# Nanobody mutations at the surface of RlmH

The target was RlmH from Eubacteriales, a methyltransferase that modifies a pseudouridine in 23S ribosomal RNA. The site combined a helix face, a short stretch of strand and neighbouring loops, offering aspartates, hydrophobic side chains and exposed backbone.

Target sequence: MNYTIYIKEKNLATNIKAAVHEYIKRLSPFCKATVCCAGKKKVAFASSDINILITPDQTGKHTISSEAFARMISDYALGGYSKISYFIGFSPDDLPILSDQTFFVSSMTLSNEICLIAFTEQLYRAYTINNNITYHK

Starting nanobody (VHH) sequence: QVQLVESGGGLVQAGGSLRLSCVVSGSDFELSKMGWYRQAPGKQRELVAAINAQGFTRYVDSVKGRFTISKDNAKKTVYLQMNSLKPEDTADYFCNLKILYGRPGDVWGQGTQVTVSS

Predicted complex (target, then binder):
Amino acid sequence: MNYTIYIKEKNLATNIKAAVHEYIKRLSPFCKATVCCAGKKKVAFASSDINILITPDQTGKHTISSEAFARMISDYALGGYSKISYFIGFSPDDLPILSDQTFFVSSMTLSNEICLIAFTEQLYRAYTINNNITYHK
Amino acid sequence: QVQLVESGGGLVQAGGSLRLSCVVSGSDFELSKMGWYRQAPGKQRELVAAINAQGFTRYVDSVKGRFTISKDNAKKTVYLQMNSLKPEDTADYFCNLKILYGRPGDVWGQGTQVTVSS
Repeated sequence: MNYTIYIKEKNLATNIKAAVHEYIKRLSPFCKATVCCAGKKKVAFASSDINILITPDQTGKHTISSEAFARMISDYALGGYSKISYFIGFSPDDLPILSDQTFFVSSMTLSNEICLIAFTEQLYRAYTINNNITYHK
Repeated sequence: QVQLVESGGGLVQAGGSLRLSCVVSGSDFELSKMGWYRQAPGKQRELVAAINAQGFTRYVDSVKGRFTISKDNAKKTVYLQMNSLKPEDTADYFCNLKILYGRPGDVWGQGTQVTVSS
């Protein structure tokens, strides 16, 4: 499974970059995950099987559980999908393609950088669930 | 099991209008990205318009301003309103639903023919 996580920021703060890097490192036994800043420069969005827009759940009723997200990751792999792009901080009009799904991280509004940390932690958590690793409670 | 049934195709004069309908049977309609594709004889199937679960849309450049995709969640139906039709719009039109869970891949209808005469 190859993940590309696009964030609409030109740069990440040093402490944000360090936190995200830790989760990317923890993910390396299970998948390849890459974070790309796309705030200022022309970014060629790579071709992918699934394109997911990450937004806060403004109503709360569409917030996904960690277990449901782990199920989604498993279903993508079983479906033969191997290249997944996530888009943090983009409007639908910013994307070159129409998103296949919207993923909700929180019912509260998060900054793009905090959302990135939360999402990369949840991605790692999904793999701990699917591999029976003690982490998720 | 998900099934798609298109309707509304036919013969129309250039400049005319048609409305295509695609009725979906199954439980994934509201959460799925759906689209209309078309295939002219001897040509590859191309995307015409798509709509996602959030209601955002995308169109191929050749139909922008003329075609409108919409959906009705209560009727489990996606529509393609085609205005200002041109002979180059002549094709078989196919409804598509992208499944992300369980049994992956695209579900296709059988198609509906649109013929635009000059």

Residues are numbered sequentially along each chain, without an antibody numbering scheme. Every structure and binding outcome described here was computed rather than measured.

In the starting model, the nanobody's CDR1 and CDR2 gathered around the target loop carrying Leu98 and Asp100. CDR3 reached across to target Asp49, Met72 and Tyr81.

## CDR1 and CDR2 around target Leu98

Step 1 introduced F56Y in CDR2, and the predicted interaction with the target was preserved. Binder Phe56 had rested against target Pro92, whereas the tyrosine only grazed target Leu98 and Thr102. The proline contact therefore seemed dispensable. The starting sequence remained the working design.

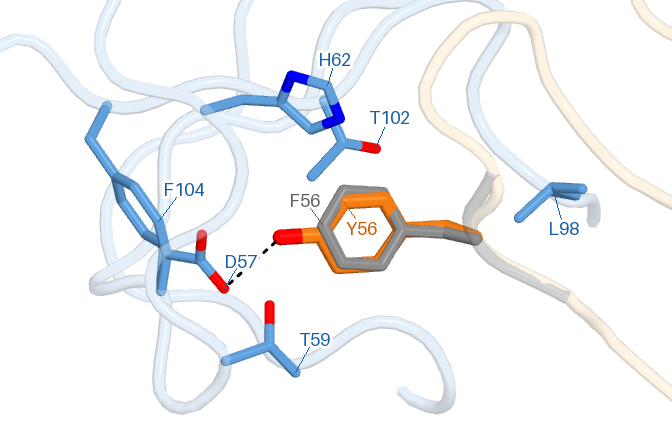
F56Y near target Leu98 and Thr102, with the old binder laid onto the new pose, the old side chain gray, the new one orange and target residues blue. These views use one predicted model apiece and draw its polar contacts as dashes; the text goes by what most predictions agree on, which may be fewer bonds.

Step 2 tried K33R in CDR1, and modelled binding deteriorated sharply. Binder Lys33 had lain against target Leu98 and Asp100, hydrogen bonding to the backbone of the first and forming a salt bridge with the second. The variant could not be placed reliably. Since arginine kept the charge, its larger, flat end group may have been a poor fit.

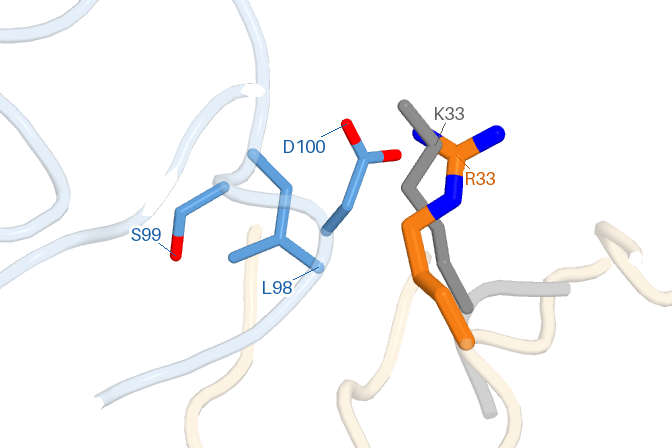
K33R beside target Leu98, Ser99 and Asp100.

## CDR3 along the helix and target Tyr81

Step 3 combined F56Y, L100R, G102Q and P104R, and predicted affinity was much higher than that of the working design. Binder Leu100 had touched target Ile50, Asp100 and Gln101. The arginine instead lay along the target helix at Met72, Asp75 and Tyr76, forming a salt bridge with Asp75.

Binder Arg104 kept the proline's contact with target Tyr81 and made a backbone-to-backbone hydrogen bond with target Gly79, possibly helped by the amide hydrogen that proline lacks. Binder Tyr56 met target Thr102, while binder Gln102 only brushed target Gly79. Nearby, binder Tyr101 shifted from target Met72 to Asp75. No single mutation could take the credit, and all four entered the working design.

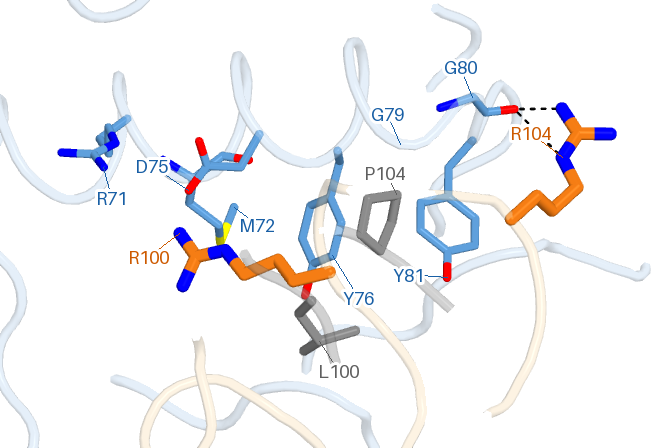
L100R and P104R with target Met72, Asp75, Tyr76, Gly79 and Tyr81.

In step 4, I99L left the computed interaction about the same and was not kept. Both residues hydrogen bonded to target Tyr81 through their backbone, which plausibly made the exchange of similar side chains unimportant.

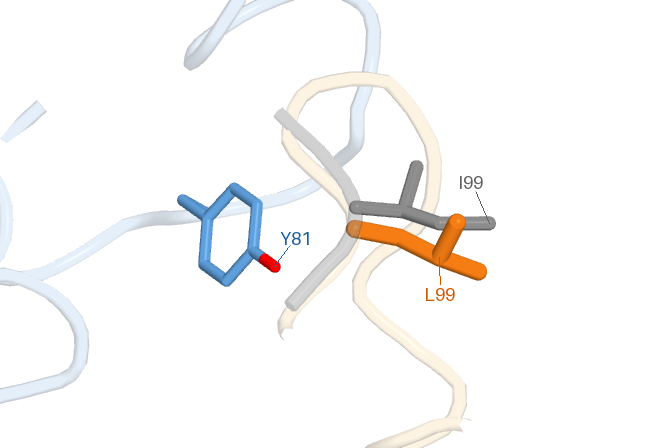
I99L next to target Tyr81.

## The target loop from Pro92 to Asp100

For K33Y, in step 5, predicted binding deteriorated greatly. The tyrosine lay against target Leu98, Ser99 and Asp100 but lacked the lysine's hydrogen bond to the Leu98 backbone. Binder Leu31 lost its hydrogen bond to target Gln101, and binder Asn52 lost contacts with target Leu98 and Ser99. New contacts from binder Gln54 and Tyr56 evidently did not compensate. A bulky, neutral ring seemed ill suited to this spot beside an aspartate.

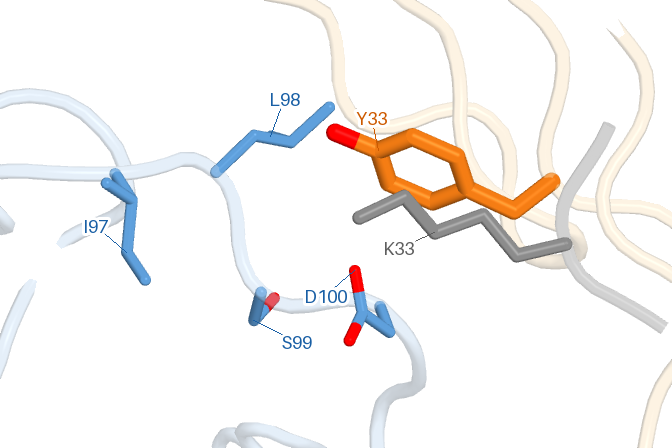
K33Y with target Ile97, Leu98, Ser99 and Asp100.

Step 6 placed I51P in CDR2, and expected affinity fell far below that of the working design. Binder Ile51 had scarcely reached target Leu98, yet the variant had no dependable bound arrangement. Proline may have distorted the strand supporting CDR2, as the direct contact explained little.

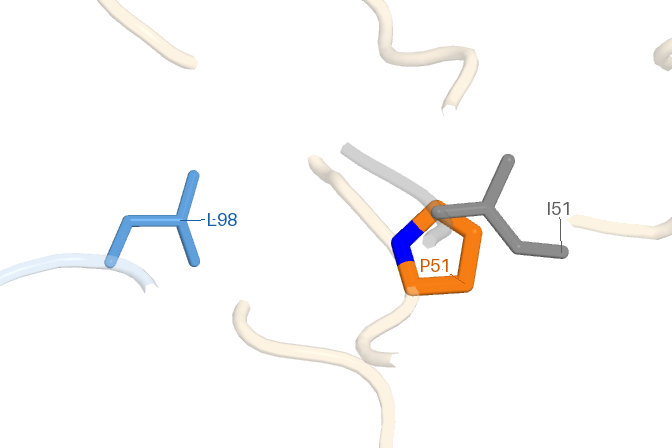
I51P near target Leu98.

Step 7 made S32N, K33V, R58K and R100L together, and the modelled interaction was greatly weakened. Binder Ser32 had made no consistent contact, but Lys33 had held target Leu98 and Asp100, and binder Arg100 had paired with target Asp75. Binder Arg58 had hydrogen bonded to the target backbone at Pro92, Leu95, Pro96 and Ile97. The variant's placement was uncertain, and the loss could not be assigned to any one mutation.

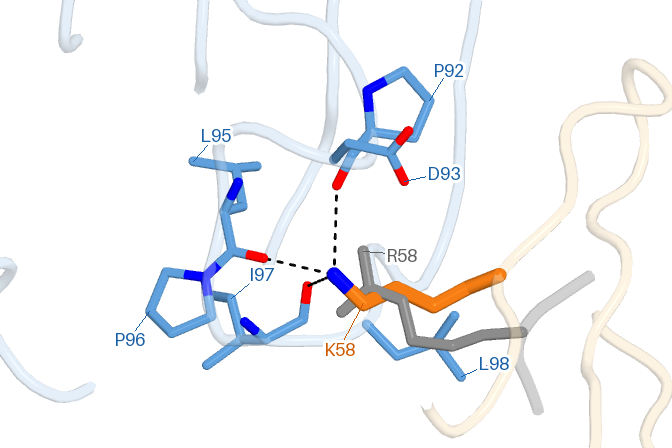
R58K with target Pro92, Leu95, Pro96, Ile97 and Leu98.

## CDR3 near target Asp75 and Gly79

With Y101R, in step 8, binding was predicted to improve. Binder Tyr101 had leaned on target Asp75 and shared a backbone hydrogen bond with target Gly79. Arginine gave up that bond but stayed against Asp75 and added a salt bridge, suggesting that a positive charge suited this acidic spot better than a ring. The backbone of binder Gly105 also gained a hydrogen bond to target Tyr81. The mutation was carried forward.

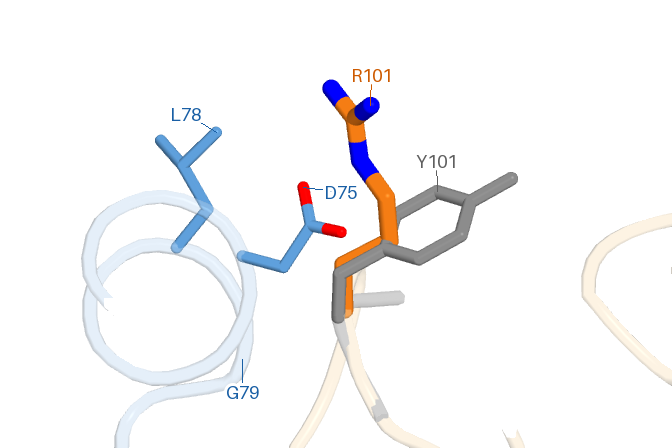
Y101R beside target Asp75, Leu78 and Gly79.

Step 9, Q102G, restored the original glycine, and computed affinity was higher than the working design's. The glutamine had only skimmed target Leu78 and Gly79, and glycine made little contact itself. Elsewhere, binder Lys33 regained its salt bridge with target Asp100, and binder Arg104 gained a hydrogen bond to the backbone of target Gly80. Glycine's flexibility perhaps let CDR3 settle more comfortably. Q102G joined the working design.

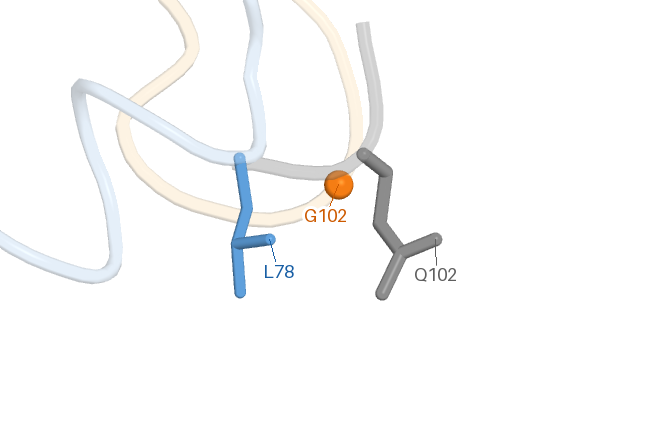
Q102G near target Leu78.

In step 10, R100L alone weakened the predicted interaction. Leucine still touched target Asp75 and Tyr76, but the salt bridge and the contact with target Met72 disappeared, as did the contact between binder Ala50 and target Leu98. A purely hydrophobic group pressed against a carboxylate may have been unfavorable. Arginine stayed.

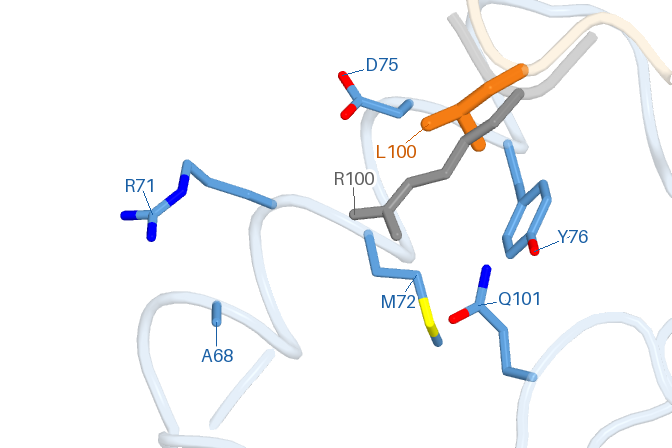
R100L with target Met72, Asp75 and Tyr76.

## CDR2 along the target loop and strand

For R58Q, in step 11, modelled binding persisted essentially unchanged. Glutamine remained against target Ile97 and Leu98 and hydrogen bonded to the target backbone at Pro96 and Leu98, although binder Ala50 lost its contact. A neutral hydrogen bond donor apparently sufficed in place of arginine's wider network. The working design kept Arg58.

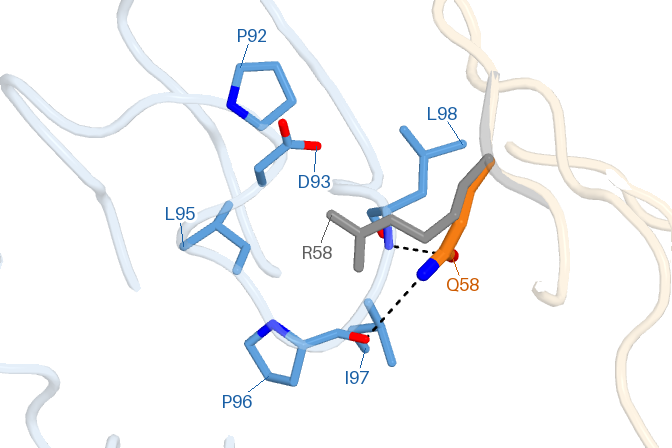
R58Q beside target Pro92, Leu95, Pro96, Ile97 and Leu98.

Step 12 tried A50Y, and predicted affinity was far lower. The methyl group of binder Ala50 had sat directly against target Leu98. No trustworthy complex emerged with tyrosine, probably because there was too little room for a ring.

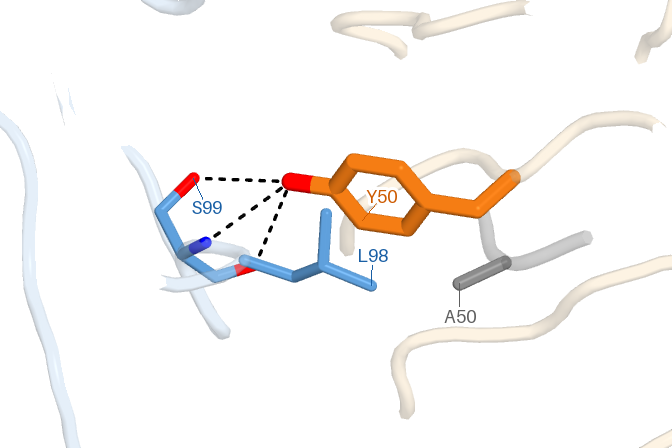
A50Y with target Leu98 and Ser99.

Step 13 combined Q54F, R58Y, R100L and G102S, and the computed interaction was severely weakened. Binder Gln54 had hydrogen bonded to target Gln101 and Thr102, which a phenylalanine side chain cannot do. The binder also lost the arginines at 58 and 100, which had engaged the loop and helix, along with its flexible Gly102. The resulting structure was too uncertain to interpret, and the individual effects could not be separated.

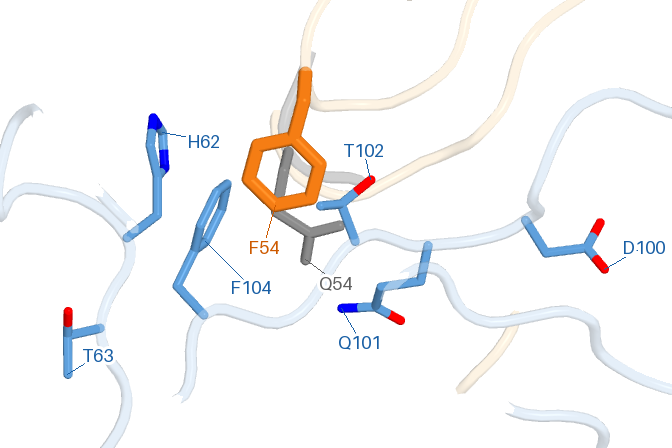
Q54F among target His62, Gln101, Thr102 and Phe104.

With I51V, in step 14, binding was expected to stay about the same. Valine, like isoleucine, hardly touched target Leu98. Both are branched residues that favor strands, so this result and the earlier proline result fitted a structural role for the position. Binder Ile51 was retained.

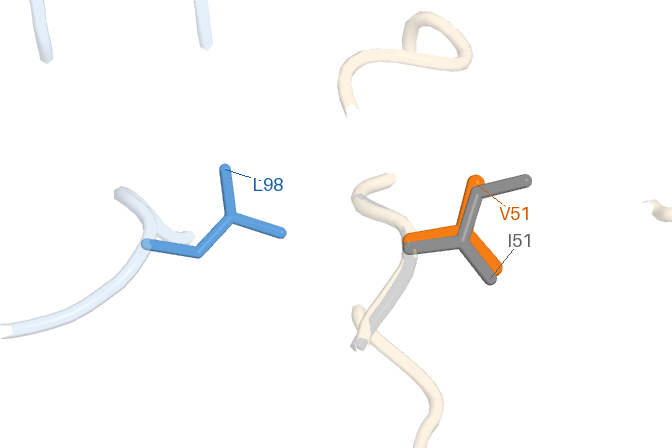
I51V near target Leu98.

## Binder position 100 on the helix face

Step 15 introduced R100T, and predicted affinity roughly matched that of the working design. Threonine kept only the contact with target Tyr76, and binder Arg101 came close to the like charge of target Arg71. The salt bridge from position 100 therefore seemed nonessential, perhaps because binder Arg101 could also pair with target Asp75. The contacts did not explain why threonine fared better than leucine, though its small size and polarity may have helped. It was not adopted.

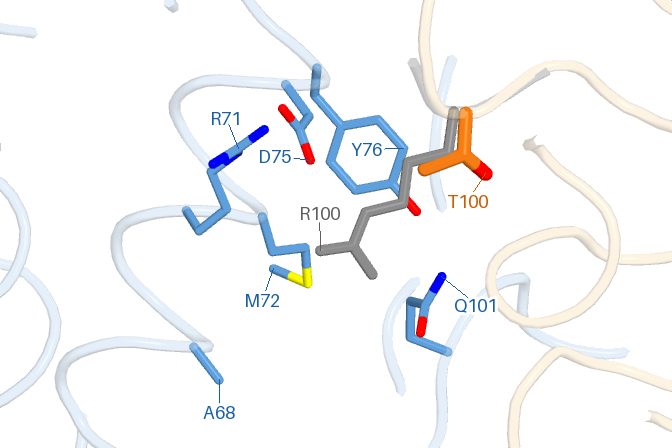
R100T with target Arg71, Met72, Asp75 and Tyr76.

In step 16, R100W greatly weakened the modelled interaction. Arginine had stretched across target Met72, Asp75 and Tyr76, whereas the tryptophan variant found no reliable position on the target. A broad, rigid indole may not have fitted where a flexible or small polar side chain did.

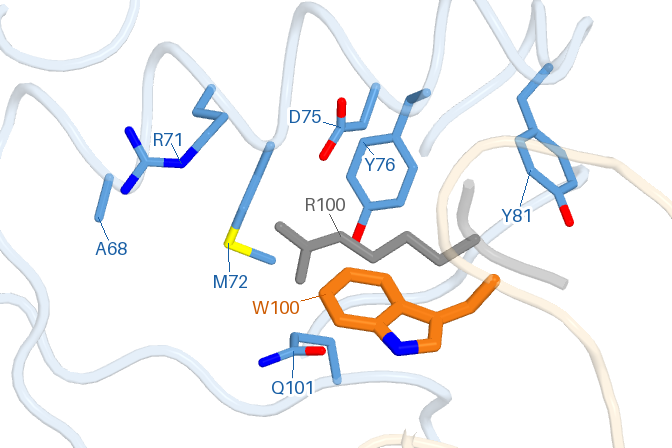
R100W with target Met72, Asp75, Tyr76 and Tyr81.

## The whole interface

The best design was the working design from step 9, predicted to bind far better than the start. It carried F56Y, L100R, Y101R and P104R.

Final sequence: QVQLVESGGGLVQAGGSLRLSCVVSGSDFELSKMGWYRQAPGKQRELVAAINAQGYTRYVDSVKGRFTISKDNAKKTVYLQMNSLKPEDTADYFCNLKIRRGRRGDVWGQGTQVTVSS

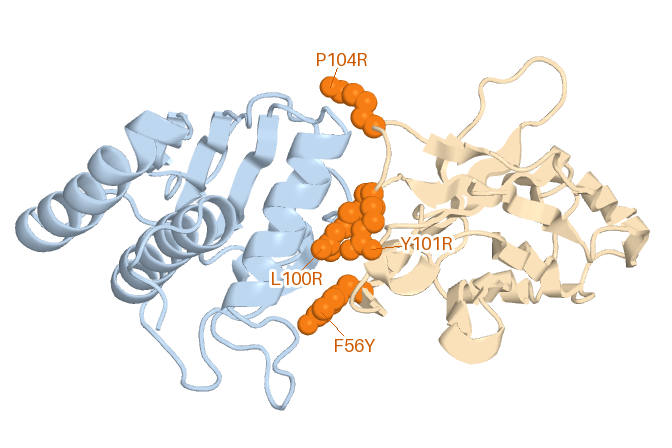
The final complex, with the target pale blue, the binder pale orange and the side chains changed by F56Y, L100R, Y101R and P104R as orange spheres.

Around target Leu98 and Asp100, the predictions favored a binder with lysine at 33, a small residue at 50 and isoleucine or valine at 51. Binder position 58 accepted arginine or glutamine for hydrogen bonding to the target backbone, and 56 accepted phenylalanine or tyrosine. Binder Asn52, Gln54 and Lys98 supplied further polar contacts, though none was varied alone.

Along the helix bearing target Asp75, the predictions favored arginine at binder position 101, arginine or threonine at 100, and glycine at 102. The CDR3 backbone hydrogen bonded to target Gly79 and Tyr81. Binder Arg104 formed a salt bridge with target Asp49 in the final model, although its contribution was never isolated.

The predictions argued against arginine or tyrosine at binder position 33, a large ring at 50, proline at 51, and leucine or especially tryptophan at 100.